The site on this N-acetyltransferase from Nocardioides poses a problem of mixed chemistry. It is largely a stretch of β-sheet on which valine, leucine and phenylalanine lie among histidines, acids and arginines. A binder has to cover the nonpolar side chains while leaving their charged neighbours either paired or in water.

Target sequence: MDVTVQENAAAHRYEAVDETGAVAGFVEFVDHRGTRLLFHTEVDDAYEGQGVGGALARQVLDQALAAGLDVRVTCPFLTSWIGRHPEYADKVTLG

The binder is a nanobody, which starts as: QVQLQESGGGLVQPGGSLRLSCAASGTDIEYEPLGWYRQAPGKERELVASIFEDDGTNYAESVEGRFTISRDNVKNTLYLQMNSLKPEDTAMYYCRDLDTLSWGQGTQVTVSS

Structure prediction before any mutation:
């Protein structure tokens, strides 16, 4: 499944949006002084098993890092995903 | 288990003030990032204010300068001081622990002339 991650500033979350514009999943964040804490991830049950979680994780981390943010991760999904994708481990703070 | 209980909501005139409280049990909020959210009728729940464990704060643009988030680690209680209230601040207000993801049950704030 192809999703594009967009930042929803009003909702303070990144949203994985499918080809129809539906939100398939999201990562919630809060900010302080250039640090973005990624604390909660959900993937809609209707989209499970379609690669949405991995696409969400990669695009969120890429976008936050490209924006020059200090990325802090406490959500279990992203923590586990980063454990399987070590190219991100040196670029974020876990915990 | 973590429990959060909001209080302090009510009916207030435009320009008035309220202080919301969120009493926590089952965790020490001193070490937690925390937030206040609100949900107006027919709208999505939105983040209003957040506070990091180092007391760094952030506010939604619509409330900047009018609302103040704070906490009392001795009482294990999170606060939202709301000044210069407007009709558009009418909503159910919820506190949330951003580490445990626990929500409170909410307290209603109604701003009406």
């Amino acid at each position: 499944m192809d999703v594009t991650v967009q930042e929803n500033a009003a909702a303070h979350r990144y949203e994985a949006v499918d080809e129809t514009g539906a939100v398939a999943g999201f990562v919630e964040f809060v900010d302080h002084r250039g640090t973005r804490l990624l604390f909660h991830t959900e993937v809609d049950d209707a989209y499970e098993g379609q690669g949405v979680g991995g696409a969400l994780a990669r695009q969120v981390l890429d976008q936050a890092l490209a924006a020059g943010l200090d990325v802090r991760v406490t959500c279990p999904f992203l923590t586990s995903w980063i454990g399987r994708h070590p190219e991100y481990a040196d670029k974020v703070t876990l915990g | 288990q973590v429990q959060l209980q909001e209080s302090g909501g009510g009916l207030v005139q435009p320009g008035g003030s309220l202080r919301l409280s969120c009493a926590a049990s089952g965790t020490d909020i001193e070490y937690e990032p925390l937030g206040w959210y609100r949900q107006a009728p027919g709208k999505e729940r939105e983040l209003v204010a957040s506070i990091f464990e180092d007391d760094g704060t952030n506010y939604a643009e619509s409330v900047e300068g009018r609302f103040t988030i704070s906490r009392d680690n001795v009482k294990n209680t999170l606060y939202l001081q709301m000044n210069s209230l407007k009709p558009e601040d009418t909503a159910m207000y919820y506190c949330r622990d951003l580490d445990t993801l626990s929500w409170g049950q909410g307290t209603q704030v109604t701003v009406s002339s």

All structures and effects on binding described here are computed predictions, not measurements. Residues are numbered sequentially along each chain, without an antibody numbering scheme, and belong to the binder unless marked as the target's. Each mutant is made from, and compared with, the parent sequence, meaning the best design so far.

## Mutant 1: S50→Q and R96→I

S50 in CDR2 rests against target V30, and R96 in CDR3 forms a salt bridge with target E28. Replacing them with glutamine and isoleucine greatly reduces predicted binding.

The mutant cannot be placed on the target with confidence. Isoleucine has no charge to offer the glutamate, and glutamine may crowd the space that held serine, so either could be responsible.

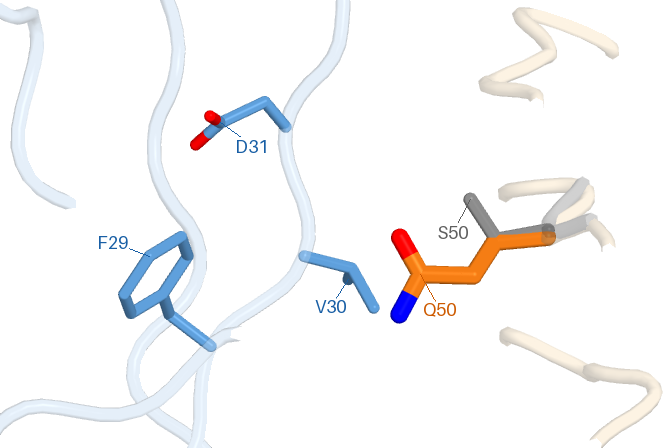
S50→Q near target F29, V30 and D31, with the old side chain in gray, the new one in orange and target residues in blue. Here and below, any dashes link polar atoms that lie close in one sampled model; the discussion ignores those that don't recur across predictions.

## Mutant 2: D54→G and D99→S

Two aspartates become small, neutral residues: D54 in CDR2, which grazes target H32, and D99 in CDR3, which just reaches target T74. The mutant comes out far behind in the prediction.

No reliable binding mode emerges. Such light contacts do not explain so large a loss, and the two substitutions cannot be judged separately.

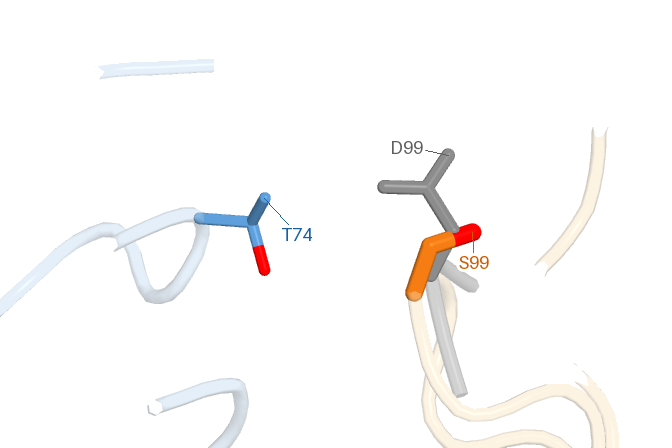
D99→S beside target T74.

## Mutant 3: P33→D and L101→F

P33 in CDR1, which lies against target L37, becomes aspartate. L101 in CDR3, which covers target F39 and H40, becomes phenylalanine. Predicted binding is about unchanged, and the parent sequence is kept.

F101 meets the same two rings as the leucine, while D33 only brushes target L37. Hydrogen bonds appear from E44 to target N8 and from D54 to target H32, but E44 also nears the like charge of target E15. E53 loses its salt bridge to target R72, and some packing on target V30 and D31 disappears. Gains and losses may roughly cancel.

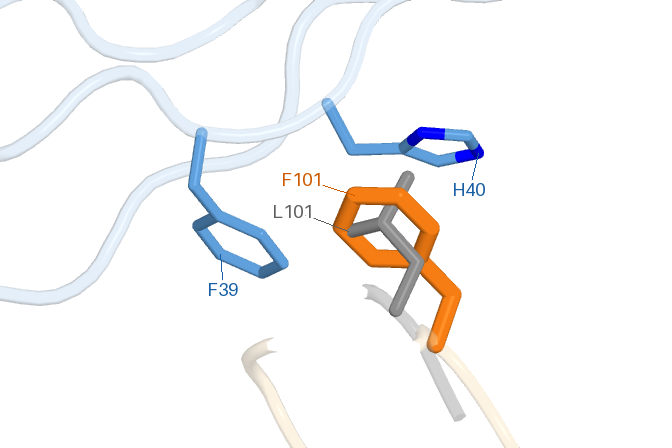
L101→F with target F39 and H40.

## Mutant 4: D54→E and T57→V

Both of these CDR2 residues make only glancing contact with target H32. One substitution lengthens the acid by a carbon, and the other swaps a hydroxyl for a methyl group. Together they are expected to hurt badly.

The binder's position becomes uncertain, leaving no contacts to interpret. Keeping the charge at 54 and the shape at 57 is evidently not enough.

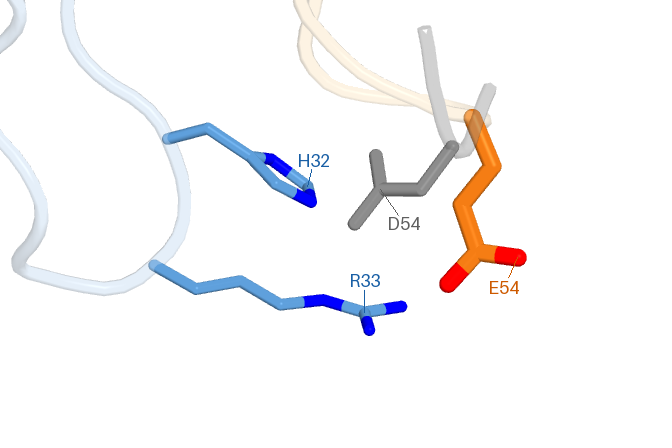
D54→E near target H32 and R33.

## Mutant 5: S50→D and D54→M

An acid replaces the serine on target V30, and methionine replaces the acid at the edge of target H32. Predicted binding is sharply reduced.

Again there is no dependable model of the complex. Burying a carboxylate against valine could be costly, as could removing D54.

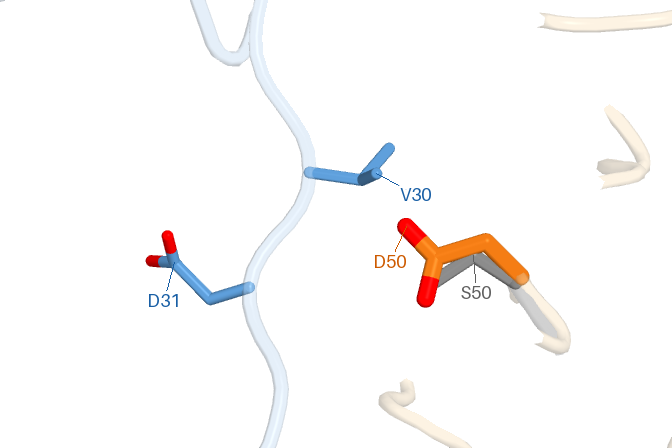
S50→D with target V30 and D31.

## Mutant 6: D99→I

The CDR3 aspartate that just reaches target T74 is changed to isoleucine. This mutant comes out ahead in the prediction and becomes the parent sequence.

I99 now packs against target T74, whose methyl group plausibly suits a hydrocarbon neighbour. Elsewhere, S50 leaves target V30, while D54 settles against target H32 and hydrogen-bonds to it. Part of the benefit may therefore arise in CDR2.

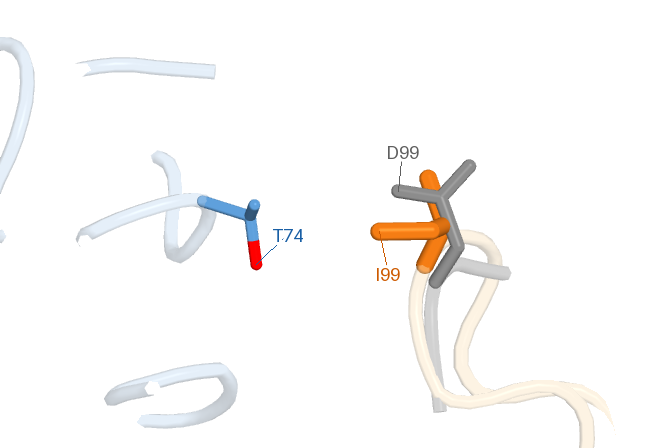
D99→I beside target T74.

## Mutant 7: D54→A

Alanine removes the carboxylate that now hydrogen-bonds to target H32. The prediction puts this mutant far behind.

A54 has no lasting contact with the target, and the binder sits differently. Because the substitution is made alone, it shows that D54 matters in this parent sequence, probably by holding CDR2 in place.

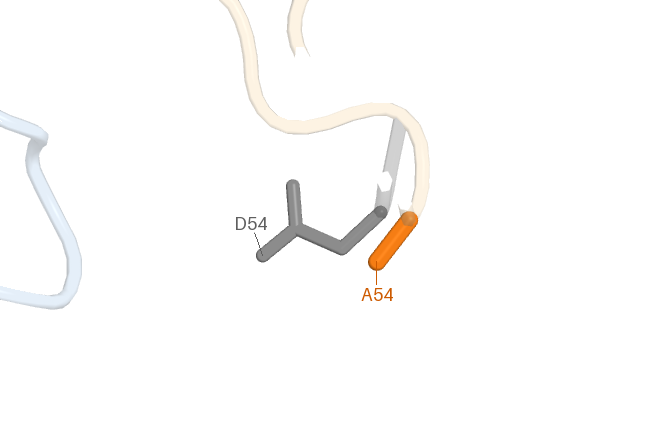
D54→A, with the old and new binders overlaid.

## Mutant 8: P33→V

Valine takes the place of the CDR1 proline lying on target L37. Predicted binding is improved, and V33 is carried forward.

V33 touches the same leucine, so the contacts alone do not explain the gain. A branched nonpolar side chain may fit it more closely, or the backbone may benefit from losing the proline ring.

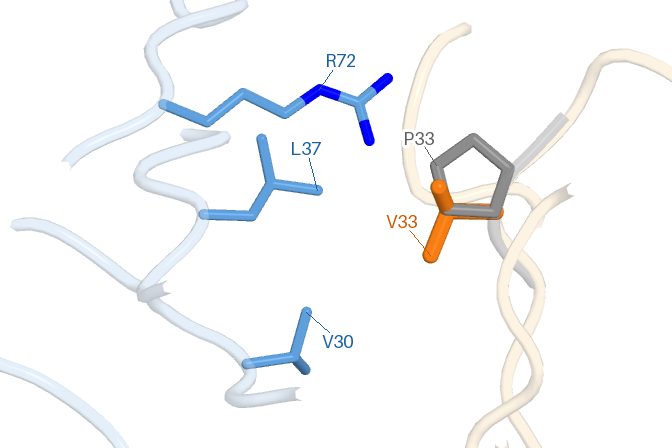
P33→V among target V30, L37 and R72.

## Mutant 9: I99→V

The isoleucine packed against target T74 is shortened by one carbon. This is expected to hurt a great deal.

V99 keeps no steady hold on the target. Since both residues are nonpolar and β-branched, reach is the likely difference.

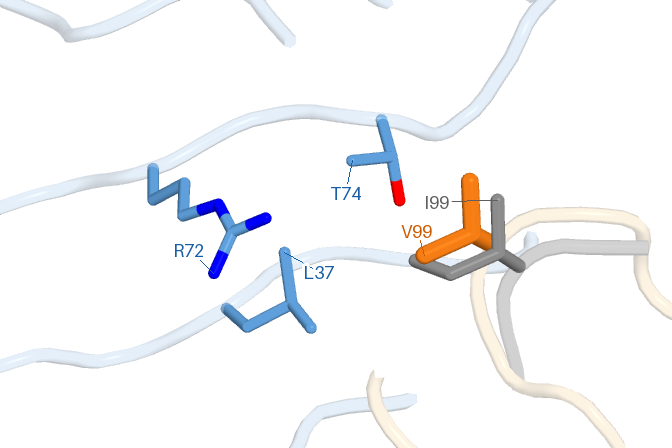
I99→V with target L37, R72 and T74.

## Mutant 10: G56→V

G56 in CDR2, which skims target H32, gains a branched side chain. The mutant falls behind in the prediction.

V56 lies against target H12 in an altered binding arrangement. Glycine allows backbone angles that valine disfavors, so the new contact may come at the expense of the loop's shape.

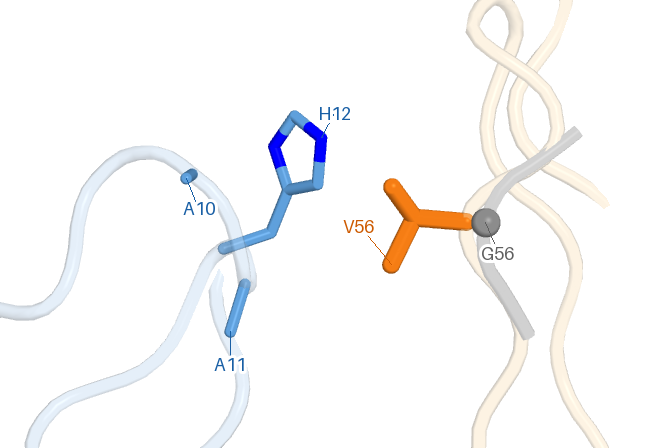
G56→V with target A10, A11 and H12.

## Mutant 11: F52→Y and D54→Y

In CDR2, F52 spans target V30, D31, H32 and L37, while D54 hydrogen-bonds to target H32. With tyrosine at both positions, predicted binding is greatly reduced.

The binder shifts, so that Y52 lies against target H12 and E28 and hydrogen-bonds to the latter, while Y54 finds no regular partner. Losing D54 could be enough to explain this, which leaves the effect of Y52 unresolved.

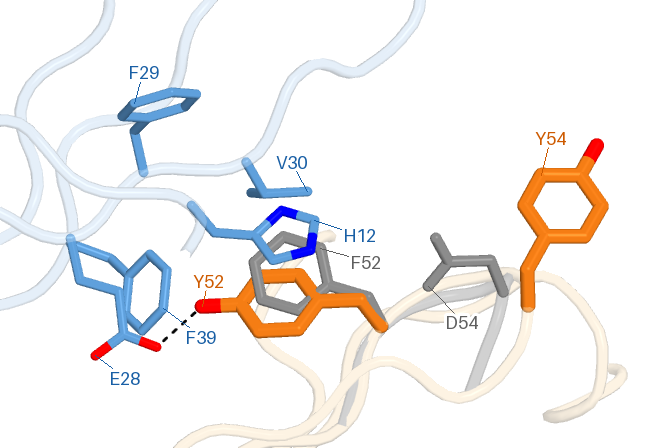
F52→Y and D54→Y with target H12, E28, F29, V30 and F39.

## Mutant 12: L98→A

L98 in CDR3 bridges target V30 and F39. Trimming it to alanine reduces predicted binding.

A98 still touches target F39 but not V30, and D54 loses its hydrogen bond to target H32. New hydrogen bonds join E44 to target N8 and the L47 backbone to target A10, although E44 also approaches the acidic target E15. These bonds apparently cannot make up for the losses, including thinner cover over the nonpolar patch.

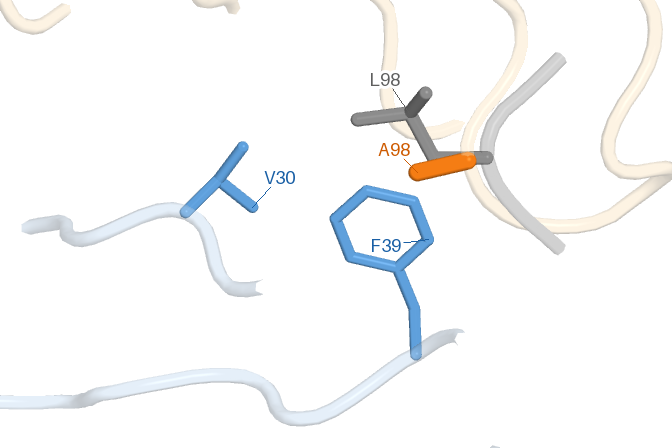
L98→A with target V30 and F39.

## Mutant 13: I99→V and L101→I

Valine replaces the isoleucine on target T74, and isoleucine replaces the leucine on target F39 and H40. The pair comes out far behind in the prediction.

I101 moves over to target T74 and P76, V99 only grazes target R72, T74 and G95, and F52 loses target L37. I99→V was very costly alone, so I101 need not be to blame.

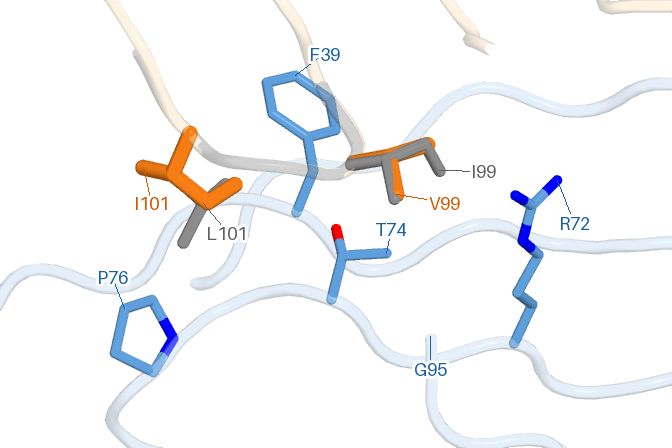
I99→V and L101→I with target F39, R72, T74, P76 and G95.

## Mutant 14: I29→H and E30→A

Neither of these CDR1 residues is in steady contact with the target. Changing them to histidine and alanine is expected to help, and both substitutions enter the parent sequence.

The new residues also stay off the target, but the interface rearranges. E32 gains a salt bridge to target R72, and framework Y37 packs against target E28 and hydrogen-bonds to it. Packing is lost between V33 and target L37, L47 and target H12, and F52 and target D31. The benefit seems indirect, perhaps through the shape of CDR1, and cannot be assigned to either substitution.

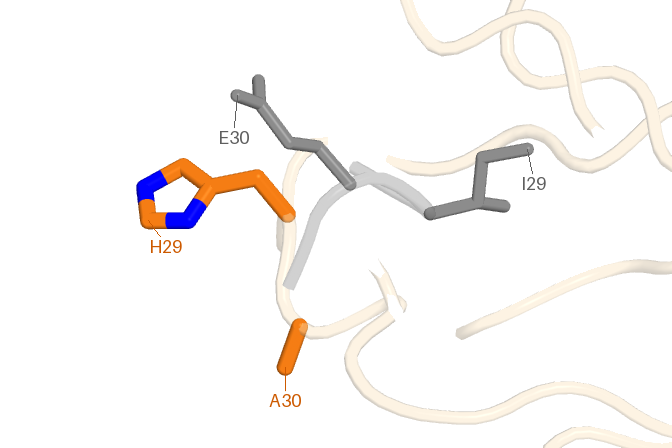
I29→H and E30→A, with the old and new binders overlaid.

## Mutant 15: D54→T and I99→V

By now D54 has a salt bridge to target R33 as well as its hydrogen bond to target H32, and I99 lightly touches target L37, R72 and T74. Substituting threonine and valine reduces predicted binding steeply.

No trustworthy placement is found. Threonine cannot supply the salt bridge, and valine at 99 has already fared poorly, so both may contribute.

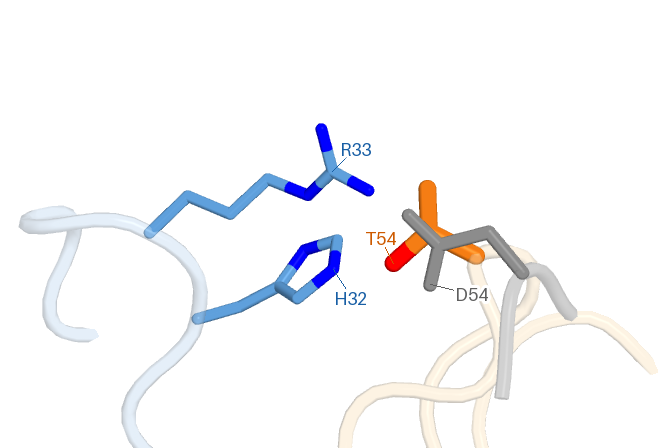
D54→T near target H32 and R33.

## Mutant 16: Y31→P and D55→G

Y31 in CDR1 and D55 in CDR2, both without a regular target partner, become proline and glycine. The mutant comes out ahead in the prediction and is the new parent sequence.

Neither new residue engages the target, so contacts offer no explanation. Proline restricts the backbone and glycine permits tight turns, and either might help a loop adopt its bound shape.

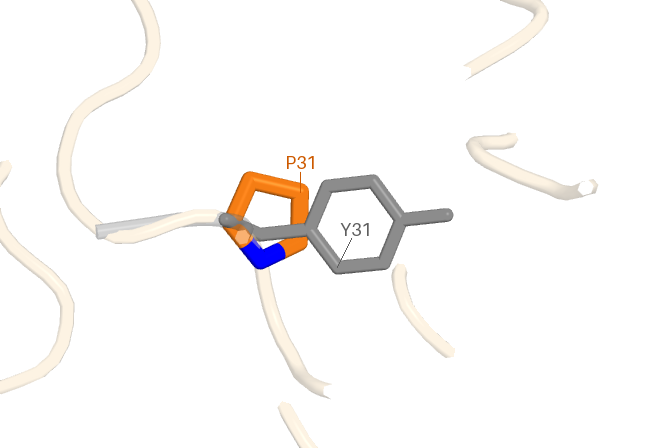
Y31→P in close-up.

## Mutant 17: F52→V and D54→R

Valine replaces the ring lying across target V30, H32 and L37, and arginine replaces the acid that holds target H32 and R33. Predicted binding is much reduced.

The complex cannot be modelled with confidence. Valine probably covers less of the sheet, and R54 would face the like charge of target R33.

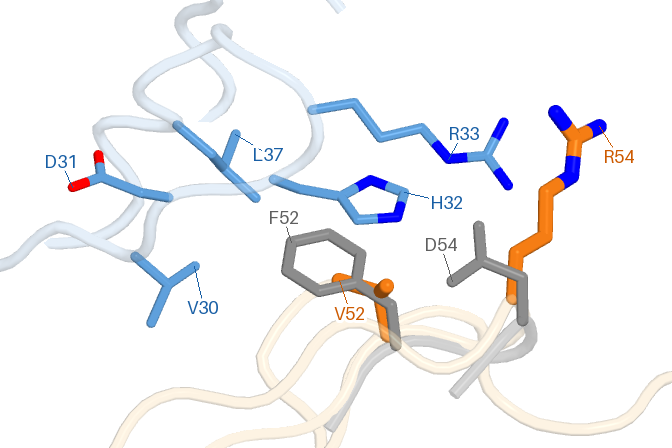
F52→V and D54→R with target V30, D31, H32, R33 and L37.

## Mutant 18: Y59→L and L101→V

Y59 in CDR2 brushes target H12, and L101 now sits loosely by target F39, H40 and P76. With leucine and valine in their places, the mutant comes out behind in the prediction.

L59 keeps its light contact, whereas V101 has no consistent one. Shorter reach at 101 is a plausible cause, though the loss of the tyrosine may also matter.

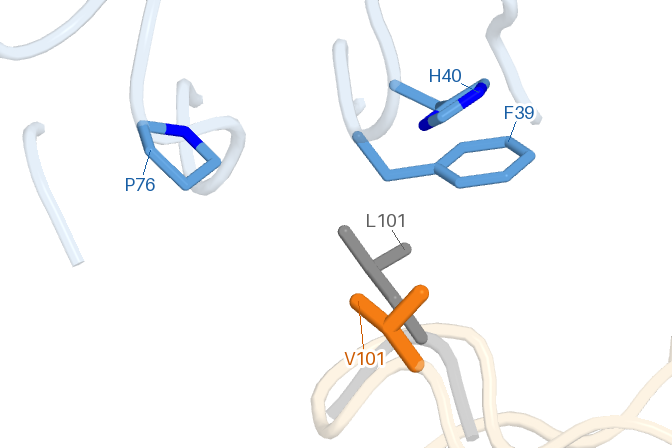
L101→V with target F39, H40 and P76.

## What the predictions favor

The best design is mutant 16, which comes out far ahead of the start in the prediction. It carries I29→H, E30→A, Y31→P, P33→V, D55→G and D99→I.

Final sequence: QVQLQESGGGLVQPGGSLRLSCAASGTDHAPEVLGWYRQAPGKERELVASIFEDGGTNYAESVEGRFTISRDNVKNTLYLQMNSLKPEDTAMYYCRDLITLSWGQGTQVTVSS

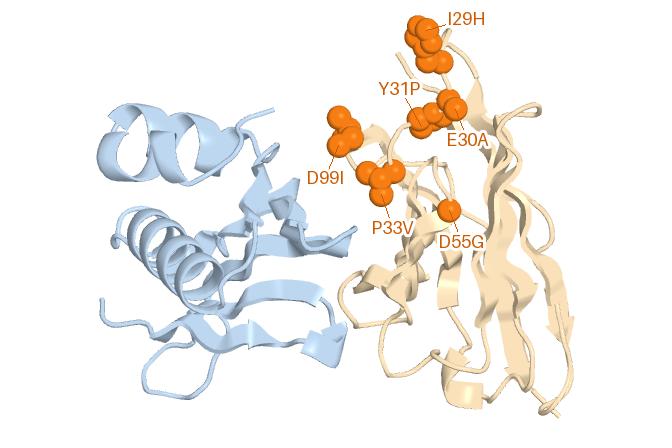
The final complex, with the target in pale blue, the binder in pale orange and the side chains that differ from the start as orange spheres.

In this confidently modelled interface, large nonpolar side chains cover the sheet: F52 on target V30, H32 and L37, and L98 on target F39. Opposite charges pair up around them, E32 with target R72, E44 with target R13, D54 with target R33, and R96 with target E28. Hydrogen bonds link Y37 to target E28, D54 to target H32, N58 to target H12 and the backbone of target D31, and the E61 backbone to target A10.

The predictions favor aspartate at 54, since every mutant that replaces it falls far behind, although only alanine is tested alone. They prefer leucine to alanine at 98, isoleucine to aspartate or valine at 99, and valine to proline at 33. Phenylalanine at 52, arginine at 96 and a large nonpolar residue at 101 look worth keeping, on the weaker evidence of paired substitutions. Loop positions that do not touch the target also offer room for improvement. The changes to avoid are removing the acid at 54, shortening the nonpolar side chains of CDR3, and putting a branched residue such as valine in place of G56.